# Fitting a minibinder to the loops of a DUF5017 protein

This site on the target, a DUF5017 domain-containing protein, poses an awkward chemical problem. It is built mostly from loops, with a few hydrophobic side chains scattered among arginines, acidic residues and exposed peptide groups. A binder has to cover the greasy parts while compensating the polar ones for the water they lose.

All structures and effects on binding here are a prediction model's educated guesses, not measurements.

Target sequence: MNTYFKYYLMLISVFLFSCEKYQIDDPALEVTADKTTVKAGESVTFKFEGSPQMLSFYSGEFLKDYNYVTNSRALKNCYLSFSSATVAAIRQLNQLSVLVSADFDGKYAIDNIKAATWVDITRRFTLAASTTVTPSTEVDIMDLAVTGKPLYLAFRYITRPQTEFLAANDWNITAVLLKSKFDDAEVTLMDYGSGSNFSVFSYGNKQAGRSLVNTTTIQFKGNATAEIKEEYTEDWGISRAIYINPNDLGKDKATALKLFREAKKESYTYTYSKAGTYTATFVAETNNVYGNKKVVKQIEITVTN

Starting binder, 74 residues: LDLDDKDSDPEFDDPEWIKWSKEVDEAMKEFEDKFGEKHDDPETDKNPEYRKIYKKYRDAYIKRLKVYKRLKAQ

Each variant is made from the best design so far, the incumbent, and replaces it only if predicted to bind better. Mutations are always in the binder.

## The central loop and first helix

The first variant changes aspartate 7 to methionine and aspartate 40 to asparagine, a pair predicted to be affinity-enhancing. Asp40 forms a salt bridge with target Arg156 but lies near the like charge of target Asp120. Neutral Asn40 instead rests against target Asn94, hydrogen bonds to target Ser97 and the Leu96 backbone, and holds Arg156 through its own backbone. Binder Tyr50 also gains hydrogen bonds to target Asn94 and Arg160.

Position 7 simply keeps its backbone bond to target Ala89, so Asn40 is the likelier cause, though it is not tested alone. Both mutations carry forward.

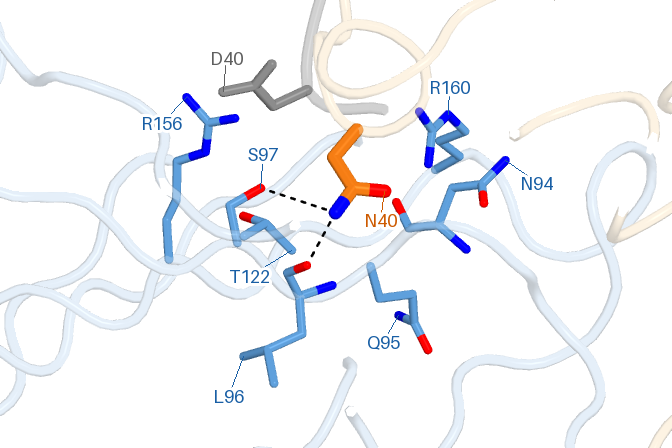
Aspartate 40 (gray) to asparagine (orange), with target Asn94, Gln95, Leu96, Ser97, Thr122, Arg156 and Arg160 in blue. In every panel, a dashed line is a polar contact in that particular model; the text follows the consensus of the predictions, so the two can differ.

Should the binder change phenylalanine 31 to tyrosine, its affinity is expected to hold steady. The ring leaves target Leu93 to lie against Asn94 and hydrogen bond with it, apparently an even trade of hydrophobic for polar contact. Phe31 stays.

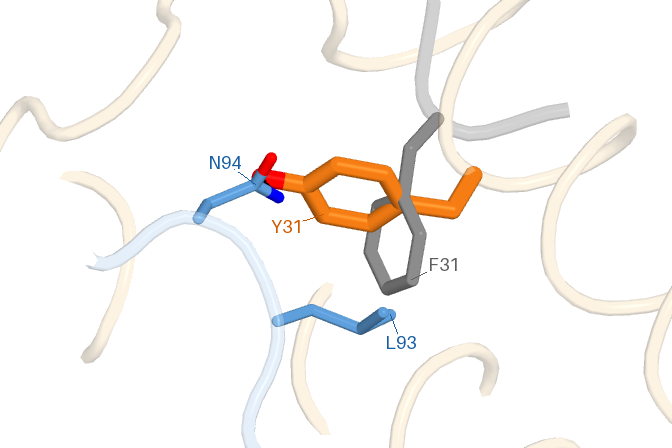
Phenylalanine 31 to tyrosine, beside target Leu93 and Asn94.

Methionine 7 to glutamate plus phenylalanine 31 to leucine, set against the incumbent, is computed to be equivalent. Glu7 loses the backbone bond to target Ala89, and Leu31 only grazes target Leu93. The contacts do not clearly explain why this costs so little. Neither mutation is kept.

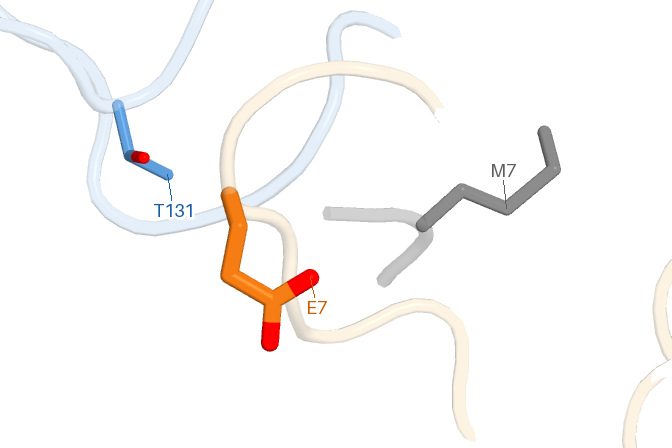
Methionine 7 to glutamate near target Thr131, with the old binder superimposed on the new pose.

## The N-terminal and central loops

With lysine 6 changed to arginine, modelled binding stays level. Both side chains lie against target Ala88 and Arg91. Arginine makes a salt bridge with target Asp170, but so does lysine in the starting design, and the positive charge beside Arg91 remains. Lys6 is retained.

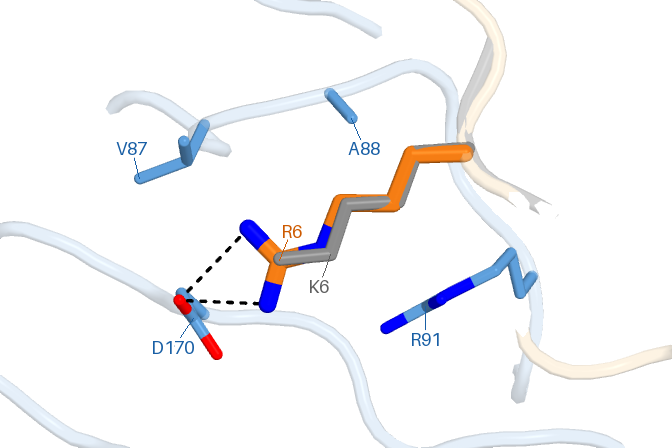
Lysine 6 to arginine, among target Val87, Ala88, Arg91 and Asp170.

The takeaway for proline 10 to glutamate with histidine 39 to leucine is that predicted binding improves. Position 10 has no lasting contact with the target either way. Leu39 sits against target Asn94, as histidine does, and gives up a backbone hydrogen bond to target Arg160. These contacts do not account for the gain, which might reflect altered loop conformations. This variant becomes the incumbent.

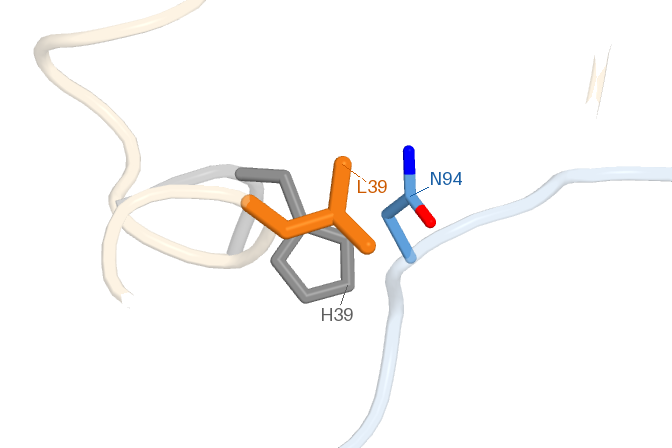
Histidine 39 to leucine, next to target Asn94.

Aspartate 5 to glutamate with asparagine 40 to tryptophan is computed as affinity-neutral. Either acid at position 5 merely brushes target Arg91. Trp40 preserves the hydrogen bonds to target Leu96 and Arg156 and spreads onto target Ser97, Thr122 and Arg123. There seems to be room for a large ring but little reward, and the incumbent stands.

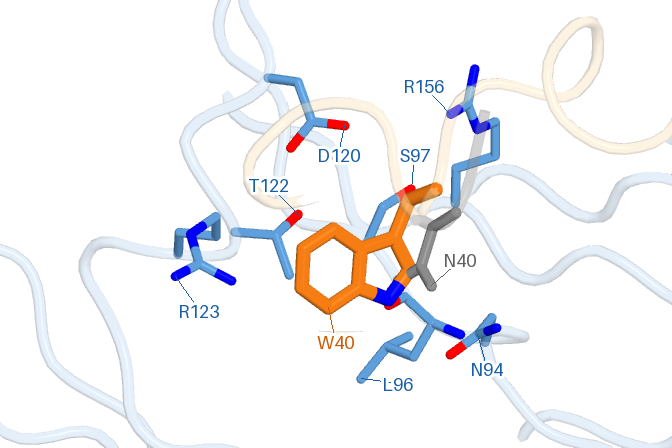
Asparagine 40 to tryptophan, with target Asn94, Leu96, Ser97, Asp120, Thr122, Arg123 and Arg156.

## The helices and their flanking loops

Should the binder carry lysine 6 to arginine and tyrosine 61 to arginine, its predicted affinity falls. Arg6 keeps the salt bridge with target Asp170. Arg61 still touches target Arg91 and Leu166 and adds a hydrogen bond to the target's Ile90 backbone, but both new arginines put positive charge near Arg91. Since Arg6 alone is neutral in the earlier variant, suspicion falls on position 61. Both are dropped.

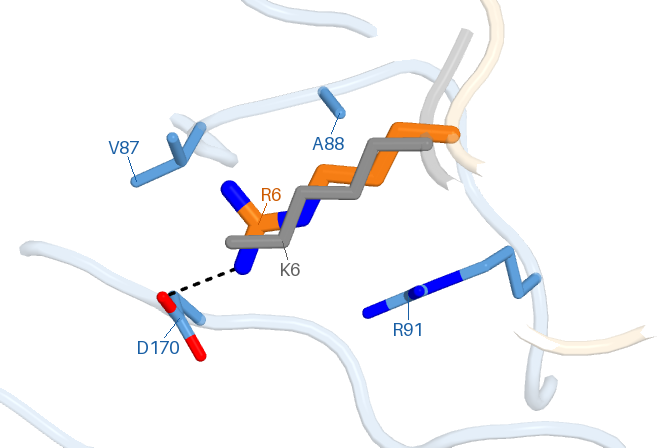
Lysine 6 to arginine, shown with target Val87, Ala88, Arg91 and Asp170.

Compared with the incumbent, methionine 28 to lysine plus glutamate 37 to aspartate is modelled as equivalent. Lys28 still leans on target Leu93, presumably through its aliphatic stem. The shorter Asp37 scarcely reaches target Arg123, against which Glu37 rests. Neither carries forward.

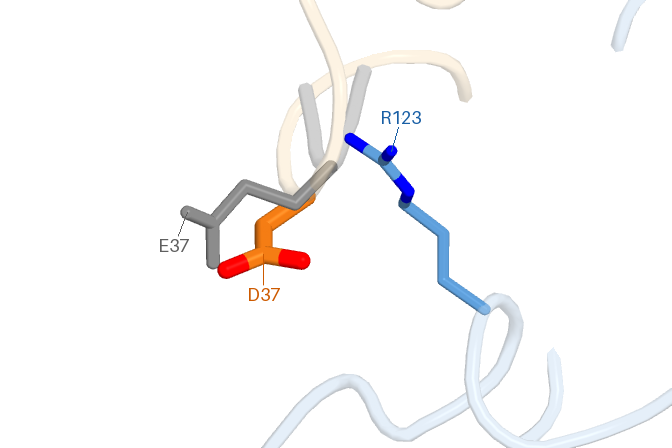
Glutamate 37 to aspartate, near target Arg123.

With tyrosine 50 changed to aspartate, predicted binding falls steeply. Tyr50 reaches from the third helix to hydrogen bond with target Asn94 and Arg160, whereas Asp50 makes no stable contact. Although its charge would suit an arginine, it is probably too short to span the gap. Farther away, binder Asp4 loses its hold on target Arg91 and Lys229, suggesting a wider disturbance. Tyr50 stays.

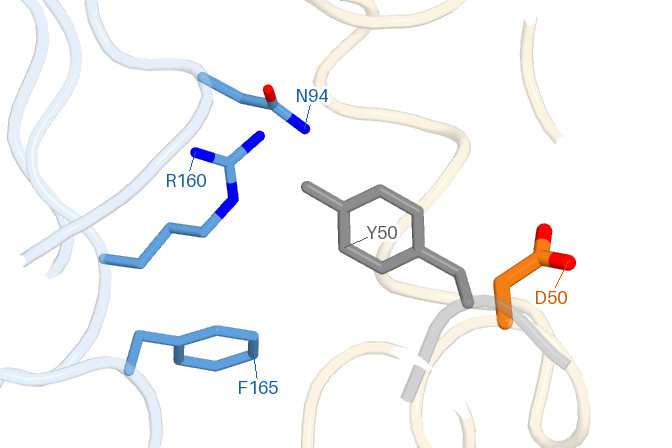
Tyrosine 50 to aspartate, with target Asn94, Arg160 and Phe165.

For serine 8 to phenylalanine with arginine 58 to lysine, the upshot is that computed binding deteriorates. Arg58 hydrogen bonds to the backbones of target Thr163 and Glu164, while lysine, lacking the broad guanidinium group, holds only Thr163. Phe8 settles against target Ala89 and Ser130, yet nearby binder Asp4 again lets go of its partners. Either mutation could be responsible, and neither is kept.

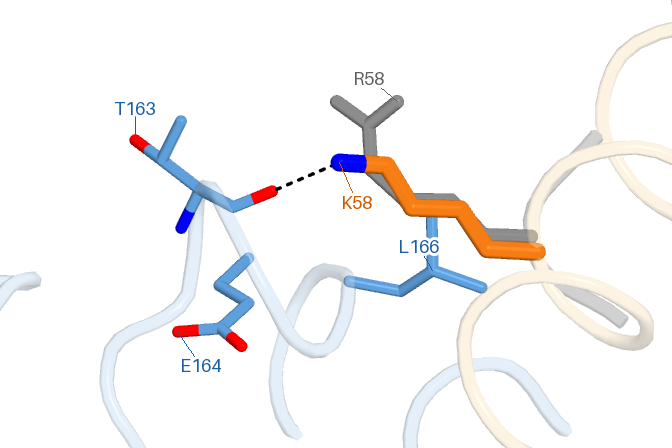
Arginine 58 to lysine, facing target Thr163, Glu164 and Leu166.

Aspartate 45 to serine with arginine 64 to glycine is predicted to be affinity-neutral. On the second helix, Ser45 stays against target Arg160 but forfeits the salt bridge. On the third, Gly64 loses only a glancing contact with target Ile90. New hydrogen bonds from binder Asp9 to target Ser130 and Thr132 may compensate. The incumbent is unchanged.

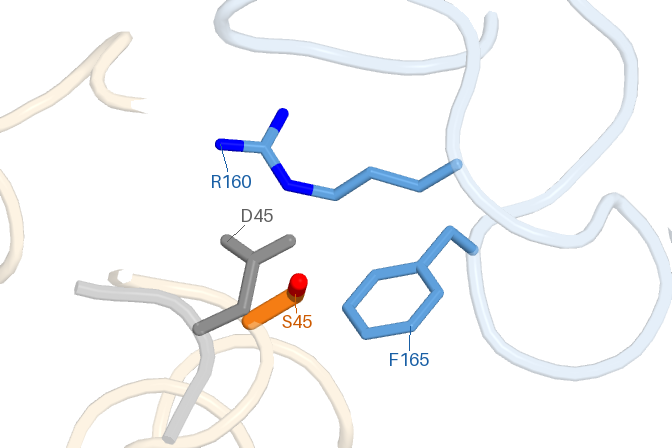
Aspartate 45 to serine, beside target Arg160 and Phe165.

Should the binder change tyrosine 61 to leucine, its affinity is expected to fall. Leucine touches the same target residues, Arg91 and Leu166, though binder Arg58 loses its bond to the target's Glu164 backbone. A flat aromatic ring probably suits an arginine neighbor better than a branched or cationic side chain does, which also fits the Arg61 variant. Tyr61 remains.

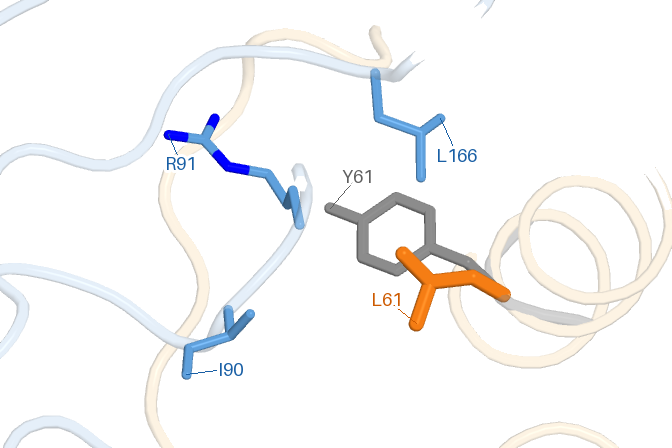
Tyrosine 61 to leucine, with target Ile90, Arg91 and Leu166.

## Around target Arg123 and Ala89

Against the incumbent, glutamate 32 to glutamine plus leucine 39 to isoleucine is predicted to bind more weakly. Glu32, on the first helix, forms a salt bridge with target Arg123 that neutral glutamine cannot, and binder Glu37 also slips off that arginine. Ile39 keeps the contact with target Asn94 and regains a backbone bond to target Arg160. The lost charge pair is a plausible cause, but isoleucine's different branching cannot be excluded. Both are discarded.

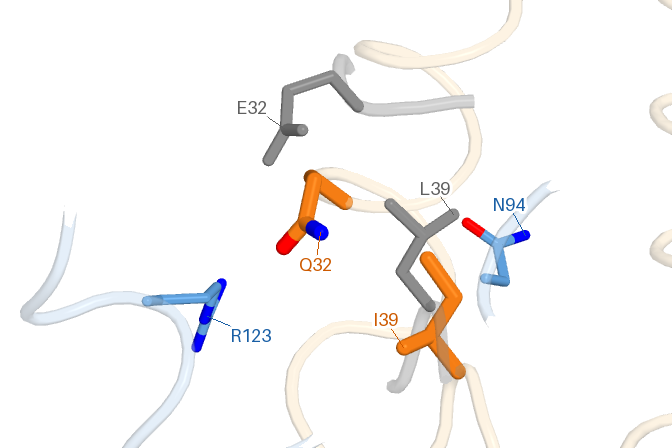
Leucine 39 to isoleucine and glutamate 32 to glutamine, with target Asn94 and Arg123.

With methionine 7 changed to valine, modelled binding rises. The main-chain hydrogen bond to target Ala89 persists, and binder Asp9 now rests on that alanine too. Valine itself adds no contact, so the reason is uncertain, but its β-branched side chain may favor the extended backbone that this pairing uses. Val7 joins the incumbent.

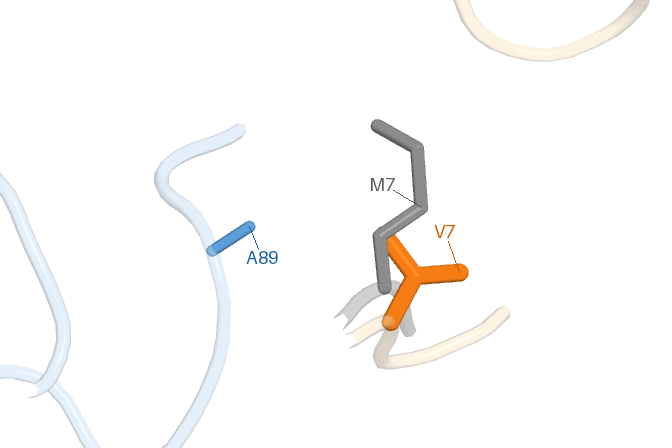
Methionine 7 to valine, alongside target Ala89.

The takeaway for lysine 6 to leucine with glutamate 37 to glycine is that predicted binding deteriorates. Leu6 still touches target Ala88 but cannot form the salt bridge with target Asp170. Gly37 loses most of its contact with target Arg123 and may loosen the central loop. The two effects cannot be separated here, and the variant is set aside.

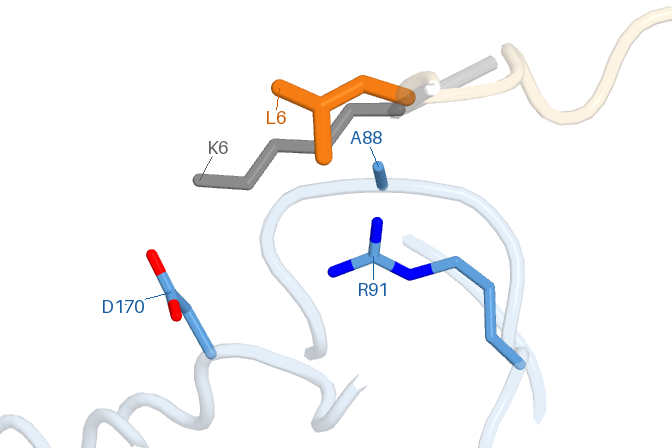
Lysine 6 to leucine, among target Ala88, Arg91 and Asp170.

Glutamate 37 to alanine is computed as affinity-neutral. Alanine only skims target Asp120 and Arg123, so the glutamate's contact with that arginine seems dispensable, as the Asp37 variant also suggests. This points toward Leu6 as the trouble in the preceding variant, although alanine does not test glycine's flexibility. Glu37 stays.

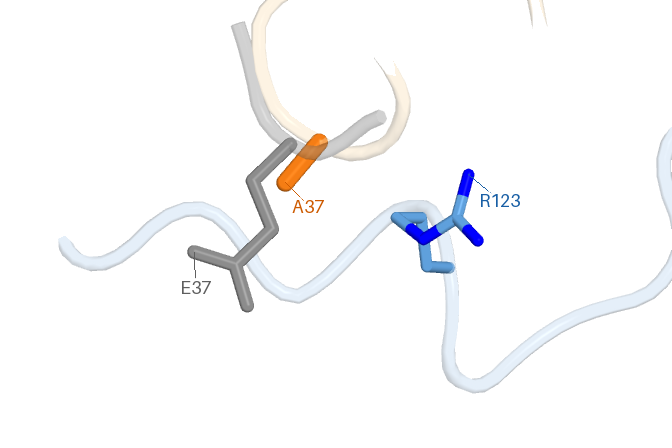
Glutamate 37 to alanine, near target Arg123.

## The interface as a whole

The best design overall differs from the start by Val7, Glu10, Leu39 and Asn40. It is predicted to bind far better, and its interface is modelled with confidence.

Final binder: LDLDDKVSDEEFDDPEWIKWSKEVDEAMKEFEDKFGEKLNDPETDKNPEYRKIYKKYRDAYIKRLKVYKRLKAQ

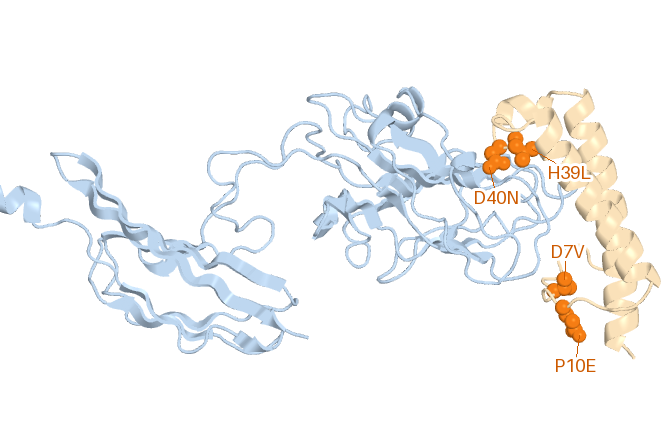
The final complex, with the target pale blue, the binder pale orange and the side chains that differ from the start as orange spheres.

The predictions favor a third helix with long side chains that combine surface contact with hydrogen bonding. Tyr50, reaching target Asn94 and Arg160, has the clearest support, followed by aromatic Tyr61 against target Arg91 and Leu166. Arg58 is probably worth preserving for its bonds to the target backbone. Binder Tyr54 and Tyr57 cover target Leu93 and also bond to the target backbone, though no variant tests them.

In the loops, the predictions favor valine at position 7, probably a positive residue at 6 for target Asp170, and an uncharged hydrogen-bonding residue at 40. Leu39, Glu10 and, on the first helix, an acid at 32 facing target Arg123 are supported only by paired mutations. Positions 28, 31, 37 and 45 appear more forgiving.

They discourage a short acid at 50, the loss of the ring at 61 and, more tentatively, added positive charge near target Arg91. Extra bulk at 8 or 40 makes more contact, but the variants carrying it show no predicted gain.